Q: The target is a transcriptional regulator, with this sequence: MGEETVDHKALAVCMIDISSDIRRKSLNETGLRPISNGVLEILRVVEGHPGVTVAEVAGRLGRQLSNVSSQLRELVAAGLVTRVKDASDKRYVSLHPTDESRRIKALLEDGWADAIIAASARLLPEEREQIAASLPALQRLASFLSEPEHVSGAAITAGAGTTPPGRNETSPAVPQ

The starting binder is: GMSKEEVIKVARKIANAKSKEELLELIRYVKEKEPRFGKEMDIFENAVKRAEGIEILADLLAFVLYRLWKR

The two are predicted to dock like this:
Amino acid sequence: MGEETVDHKALAVCMIDISSDIRRKSLNETGLRPISNGVLEILRVVEGHPGVTVAEVAGRLGRQLSNVSSQLRELVAAGLVTRVKDASDKRYVSLHPTDESRRIKALLEDGWADAIIAASARLLPEEREQIAASLPALQRLASFLSEPEHVSGAAITAGAGTTPPGRNETSPAVPQ
Amino acid sequence: GMSKEEVIKVARKIANAKSKEELLELIRYVKEKEPRFGKEMDIFENAVKRAEGIEILADLLAFVLYRLWKR
Repeated sequence: MGEETVDHKALAVCMIDISSDIRRKSLNETGLRPISNGVLEILRVVEGHPGVTVAEVAGRLGRQLSNVSSQLRELVAAGLVTRVKDASDKRYVSLHPTDESRRIKALLEDGWADAIIAASARLLPEEREQIAASLPALQRLASFLSEPEHVSGAAITAGAGTTPPGRNETSPAVPQ
Repeated sequence: GMSKEEVIKVARKIANAKSKEELLELIRYVKEKEPRFGKEMDIFENAVKRAEGIEILADLLAFVLYRLWKR
């Protein structure tokens, strides 16, 4: 009864626009270009799923493994991601955030939040309440959208990292 | 310390650095002008020395500098 009127196209366009605009506006007064979306995506996945493999990152993002591996090498060199070999299986390499990446993540989030705060000041109080009330549902939606893409399973598993078959088959995403 | 105008100017120079040497000079300048950011600058200095290219690091450092100053 209460859900037949959601305009999913309008919602999707709105979310894309908001995401693009908060990244750009968080640096607006500086004239700096936004940090690469590809880099931010990788950092987000590793922060949200410590222990993830390169293949799992590529799978979650729907990106080519070679491209993700190249950017991860740079992030590891920069100290923003740590590679850890499994003590019982040295072929299994997991990715972990660092204290540095957590500090950078917090600074990014502060900047994005500032952009939201500035725009929200122009909303009606009722509209701000509606947004606040919707946040838990939007967070659940985001978690479902972040689940690994299975369209190219062979490509996902052919990458630089090898994972135990059970982990690839059980999808490490956050299922509900 | 650095004024808002100075921080933005330095952050822009960092983002547009054309070499490791230029980026390292800017990092050292920031350490001298804002010693309280020394830990973060040391991290980036070491990363720049290890990296093959500087483009990602320059963008991240410019962002980090501005946000650290603004806090």

All structures and binding effects discussed here are inferred by computation rather than measured.

Is binding to the target diminished in the binder's R12L variant?

A: No, it is predicted to be undiminished. On helix 1, R12 hydrogen-bonds to the backbone of target T30, whereas leucine rests against target G31 and L32. The new packing may offset the lost bond. The starting design remains the current lead.

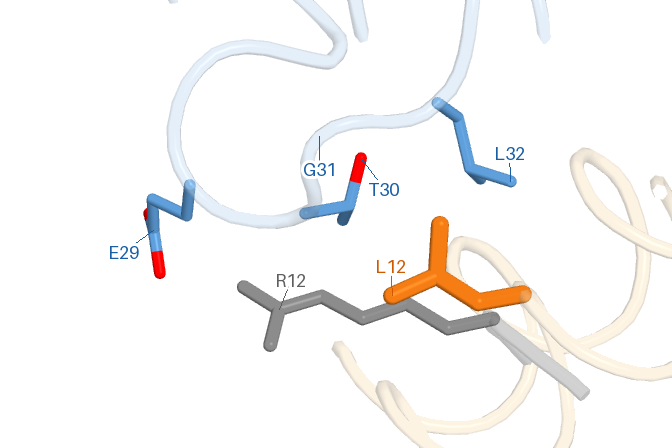
R12L near target E29, T30, G31 and L32, with the old side chain gray, the new one orange and target residues blue. Each close-up shows one of several predicted models, with close polar atoms joined by dashes; only those that persist from model to model count as bonds in the text.

Q: Weaker or stronger: the binder with I8H/R67K?

A: Weaker, by prediction. H8 keeps isoleucine's contact with target T30 and adds E29. On helix 4, K67 reaches target S26 and G111 but gives up arginine's packing on L107 and D110 and its salt bridge to D114. That exchange may be costly, though either mutation could be responsible.

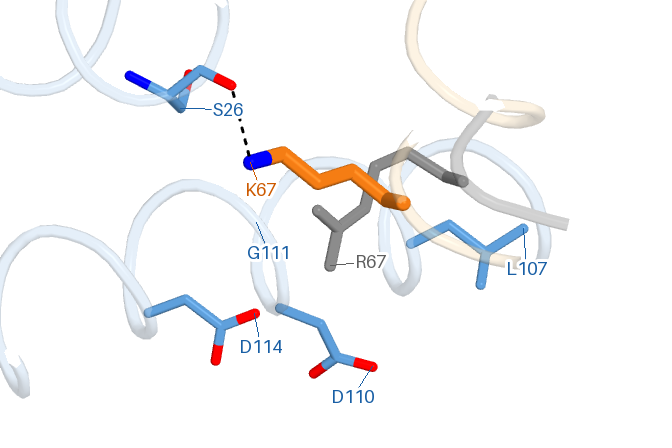
R67K with target S26, L107, D110, G111 and D114.

Q: If R50K/I56F were made, would you call the result a stronger or weaker binder?

A: Neither; predicted binding is comparable to before. On helix 3, K50 loses arginine's packing and backbone hydrogen bond at target A77. The larger F56 keeps target V39 and E74 and reaches L75 too. The effects may cancel, or both may be small.

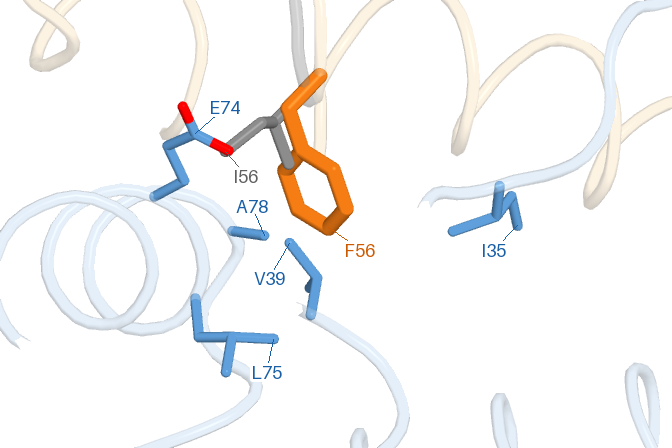
I56F with target I35, V39, E74, L75 and A78.

Q: Does Y66F/K70R sacrifice binding strength?

A: No, computed strength is preserved. Lacking tyrosine's hydroxyl, F66 loses the hydrogen bond to target E29, but its ring still lies against E29 and T30. R70 maintains lysine's salt bridge to that glutamate. The hydroxyl seems dispensable in this setting.

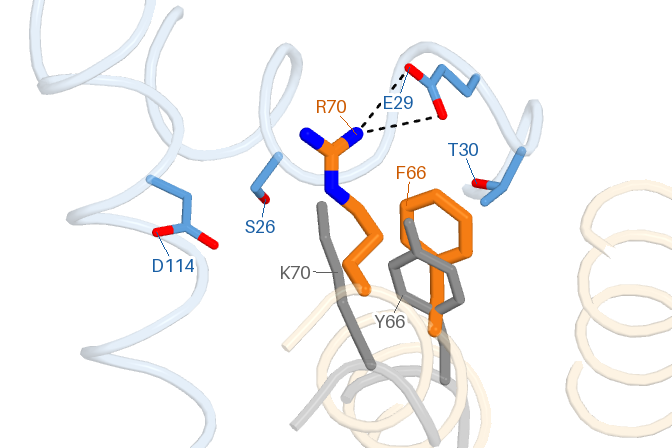
Y66F/K70R with target S26, E29, T30 and D114.

Q: Is binding diminished in the A11W/K39E variant?

A: Yes, the prediction is diminished binding. A11 touches target L32; tryptophan also reaches T30, while binder I8 loses its contact there and binder K4 loses its salt bridge to target E29. K39E removes a like-charge pairing with target R103, but the glutamate hardly reaches it. The bulky ring may disturb helix 1, though this step cannot separate the mutations.

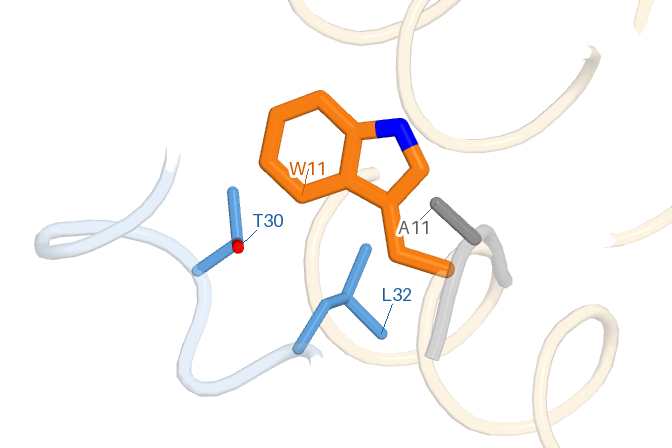
A11W with target T30 and L32.

Q: Weaker or stronger: the binder with Y66K?

A: Far weaker, as modelled. Y66 hydrogen-bonds to target E29 and packs against E29 and T30. With lysine, no reliable bound arrangement emerges, so its contacts cannot be read. Since phenylalanine is tolerated alongside K70R, the aromatic ring is probably what matters, and a positive charge is no substitute.

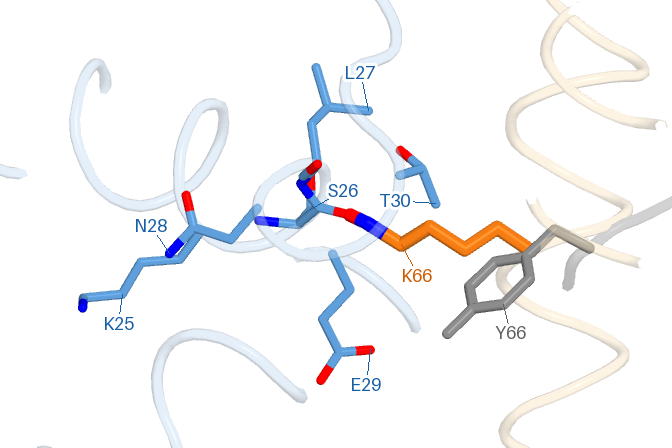
Y66K with target residues K25 through T30.

Q: Would L68M make a stronger or weaker binder?

A: Neither; expected binding is comparable. L68 packs against target L107, while the more flexible methionine only grazes R103 and L107. Loosening this contact costs little, suggesting a peripheral role.

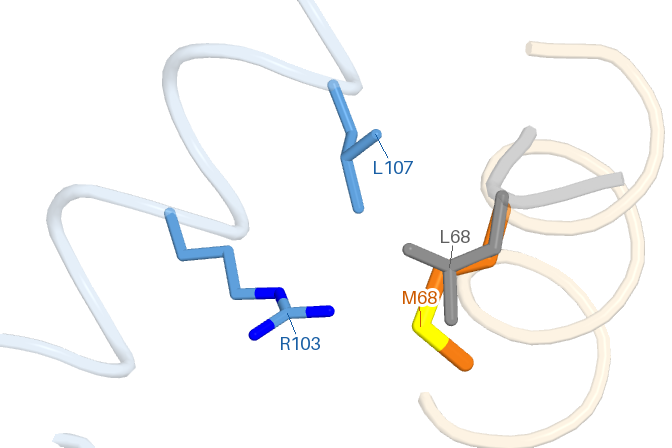
L68M with target R103 and L107.

Q: Does I8V/A62I sacrifice binding strength?

A: Yes, predicted strength is sacrificed. The smaller V8 still meets target T30, and the larger I62 still meets target L32. Elsewhere, however, binder K4, R12 and L60 lose their respective contacts with target E29, T30 and I35. Either size change might shift how the helices sit.

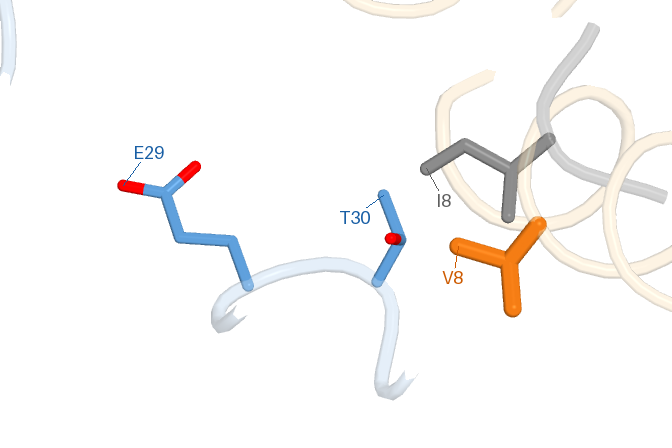
I8V with target E29 and T30.

Q: Is binding diminished in the L57F/K70E variant?

A: No, it is computed to be undiminished. F57 touches target A78, as leucine does. E70 replaces a salt bridge to target E29 with a like-charge pairing, which should be unfavorable. That bridge may matter little, or new contacts, such as a backbone hydrogen bond between binder E52 and target E74, may compensate. The starting design is still the current lead.

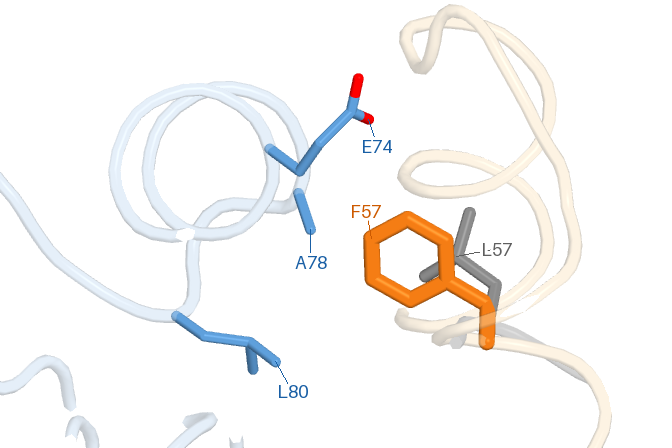
L57F with target E74, A78 and L80.

Q: Weaker or stronger: the binder with F63M/R67H?

A: Stronger in the prediction, and this becomes the current lead. M63 keeps phenylalanine's hydrophobic contacts with target L27, I35 and L108, trading L107 for L32. H67 gives up arginine's contacts with target L107, D110 and D114 to settle against L108 and G111. A compact ring may suit the surface left open by glycine, but neither mutation can take sole credit.

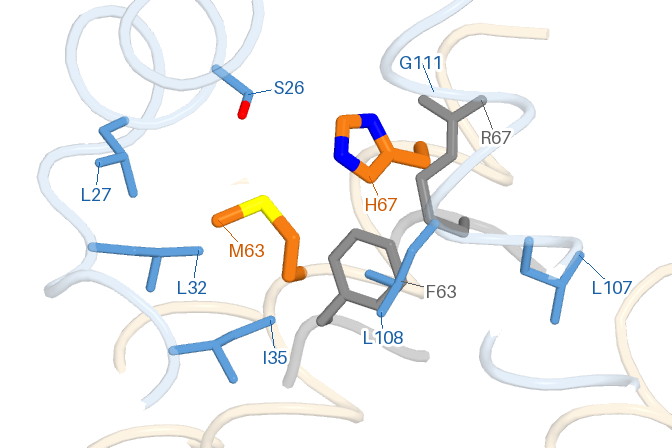
F63M/R67H with target S26, L27, L32, I35, L107, L108 and G111.

Q: If A15Q were added, would you call the result stronger or weaker?

A: Stronger, as computed, so it joins the current lead. On helix 1, A15 offers only a backbone hydrogen bond to target R33. Glutamine keeps it, packs against target L32 and R33, and bonds its side chain to the R33 backbone. Its length and amide group appear well suited to this target loop.

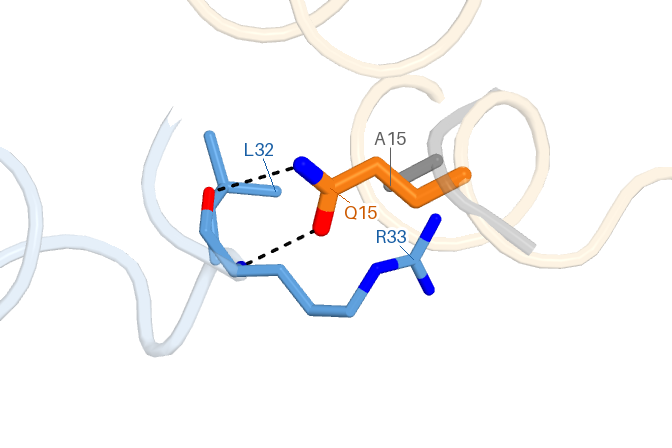
A15Q with target L32 and R33.

Q: Does R50K/M63F sacrifice binding strength?

A: No, predicted strength improves, and both mutations carry forward. In the current lead, R50 hydrogen-bonds to the backbone of target A78; lysine instead forms a salt bridge with target E100. Restoring F63 keeps target I35 and L108 and exchanges S26 and L32 for L27, G111 and W112. Either the charge pair or the aromatic packing could help. R50K brings no gain when paired earlier with I56F, so its surroundings may matter.

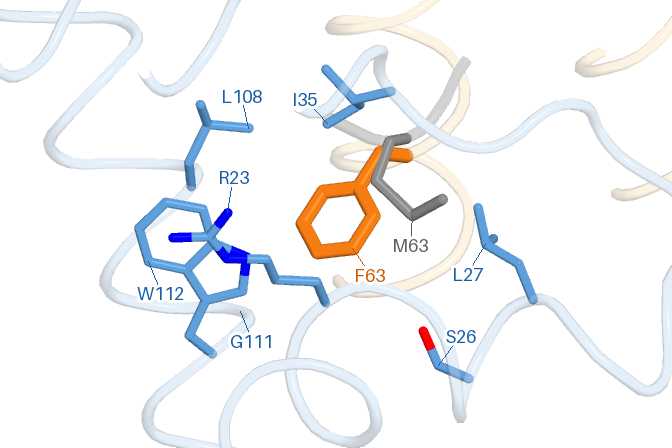
M63F with target R23, S26, L27, I35, L108, G111 and W112.

Q: Is binding diminished in the K50R/R71D variant?

A: Yes, modelled binding is diminished. R50 retains the salt bridge to target E100 and adds packing there. At the binder's C-terminus, D71 puts a negative charge beside target D114, where arginine forms a salt bridge. Repulsion is the likelier cause, although this step does not isolate it.

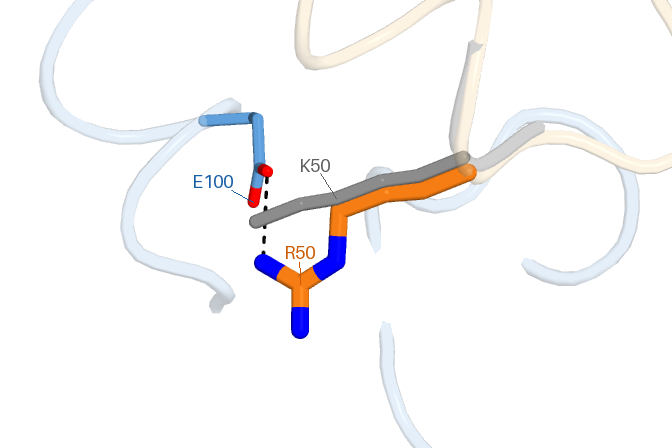
K50R with target E100.

Q: Weaker or stronger: the binder with I8Q?

A: Neither, by prediction, so the current lead keeps I8. Glutamine lies against target T30 just as isoleucine does, suggesting that this contact need not come from a hydrophobic residue.

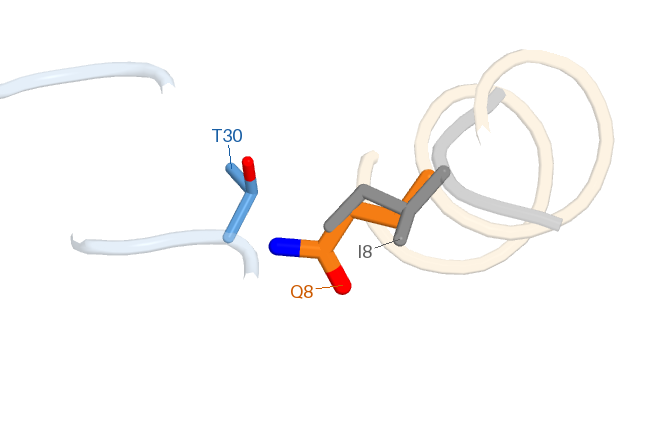
I8Q with target T30.

Q: Would Q15M/H67Y give a stronger or weaker binder?

A: A weaker one is expected. M15 preserves the packing on target L32 and R33 and its own backbone's hydrogen bond, but has no side-chain amide to bond with the R33 backbone. Y67 keeps target G111, adds A115, and hydrogen-bonds to S26 and the I22 backbone. Despite those additions, the lost amide or the bulkier ring may tip the balance.

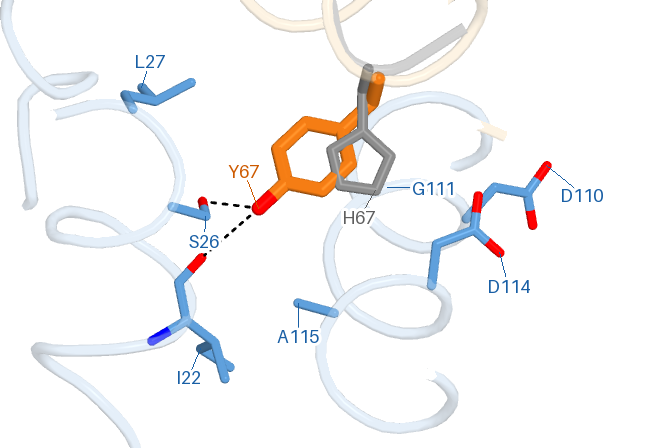
H67Y with target I22, S26, L27, D110, G111, D114 and A115.

Q: Does I43N/R71V sacrifice binding strength?

A: Yes, the predicted loss is large. On helix 3, I43 packs against target R103 and L107, while polar asparagine merely brushes R103. V71 cannot form arginine's salt bridge and scarcely reaches target D114. Losing hydrophobic packing and a charge pair together plausibly explains the drop, with each share unknown.

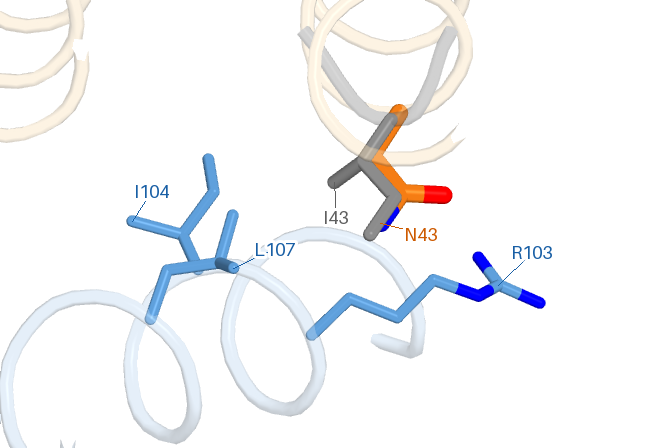
I43N with target R103, I104 and L107.

Q: Is binding diminished in the A47E/K70T variant?

A: Yes, according to the prediction. The small A47 sits against target E100. Glutamate adds contacts with target G79 and I104 but brings its negative charge close to E100. T70 loses the salt bridge to target E29 and finds no lasting partner. Because K70E is tolerated in an earlier pair, A47E is the more likely culprit.

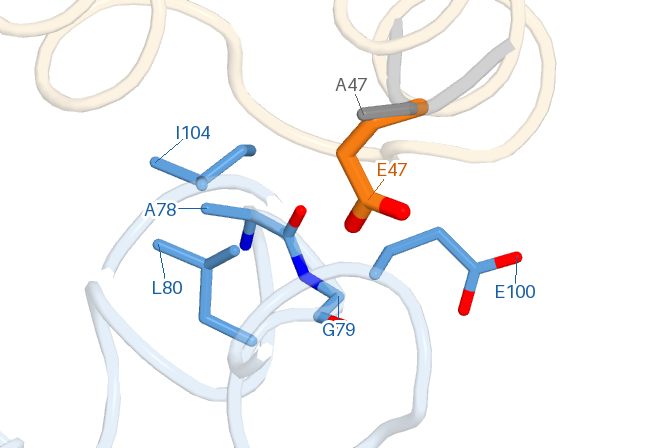
A47E with target A78, G79, L80, E100 and I104.

Q: Weaker or stronger: the binder with I56L?

A: Neither, as computed, and the current lead stands. Leucine keeps isoleucine's contacts with target V39, E74 and L75 and adds A78. This patch seems to accept several hydrophobic shapes.

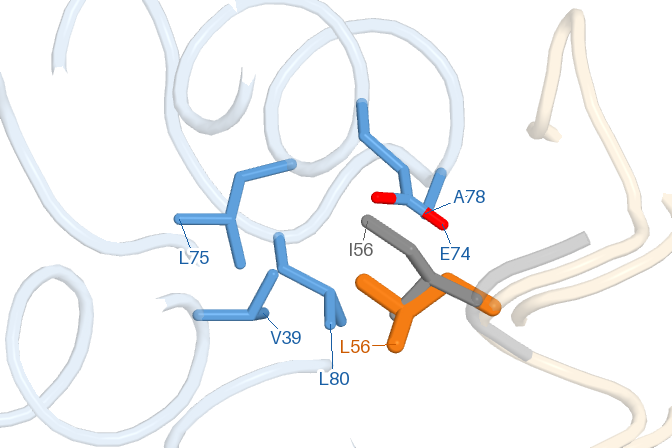
I56L with target V39, E74, L75, A78 and L80.

Q: Which design comes out best overall?

A: The one differing from the start by A15Q/R50K/R67H, which is predicted to bind far better than the starting binder. Its sequence is: GMSKEEVIKVARKIQNAKSKEELLELIRYVKEKEPRFGKEMDIFENAVKKAEGIEILADLLAFVLYHLWKR

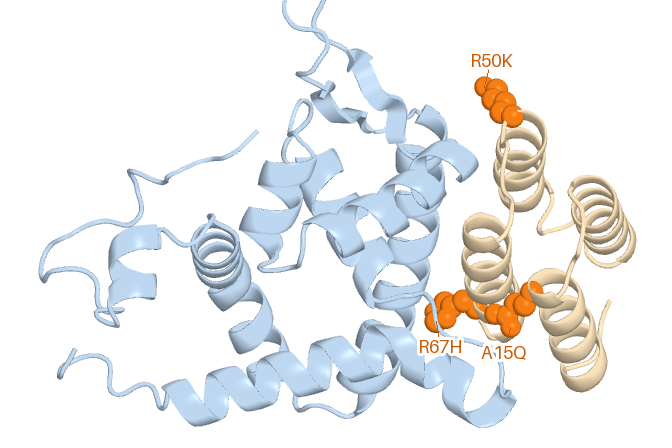
The whole final complex, with the target pale blue, the binder pale orange and side chains that differ from the start as orange spheres.

Q: What does this target want from a binder?

A: The predictions favor a hydrophobic center on helix 4. Binder I56, L60, F63 and V64 cover a surface that includes target L27, I35, V39, L75, I104, L107 and L108, and an aromatic ring at binder position 66 lies against target T30. Helix 3 extends this packing through I43 and F44.

Around that center, they favor glutamine at binder position 15 to bond with the target R33 backbone, the only gain traced to a single mutation. Paired steps suggest a compact histidine at binder position 67 against target G111, a small residue at 47, and positive charges at 50 and 71 facing target E100 and D114. Binder positions 8, 12, 56 and 68 allow some variety.

The predictions disfavor replacing the ring at binder position 66 with lysine. Less certainly, they also argue against a small polar residue at 43, extra bulk at 11 or 62, and acidic side chains at 47 or 71, where they would face the target's own negative charges.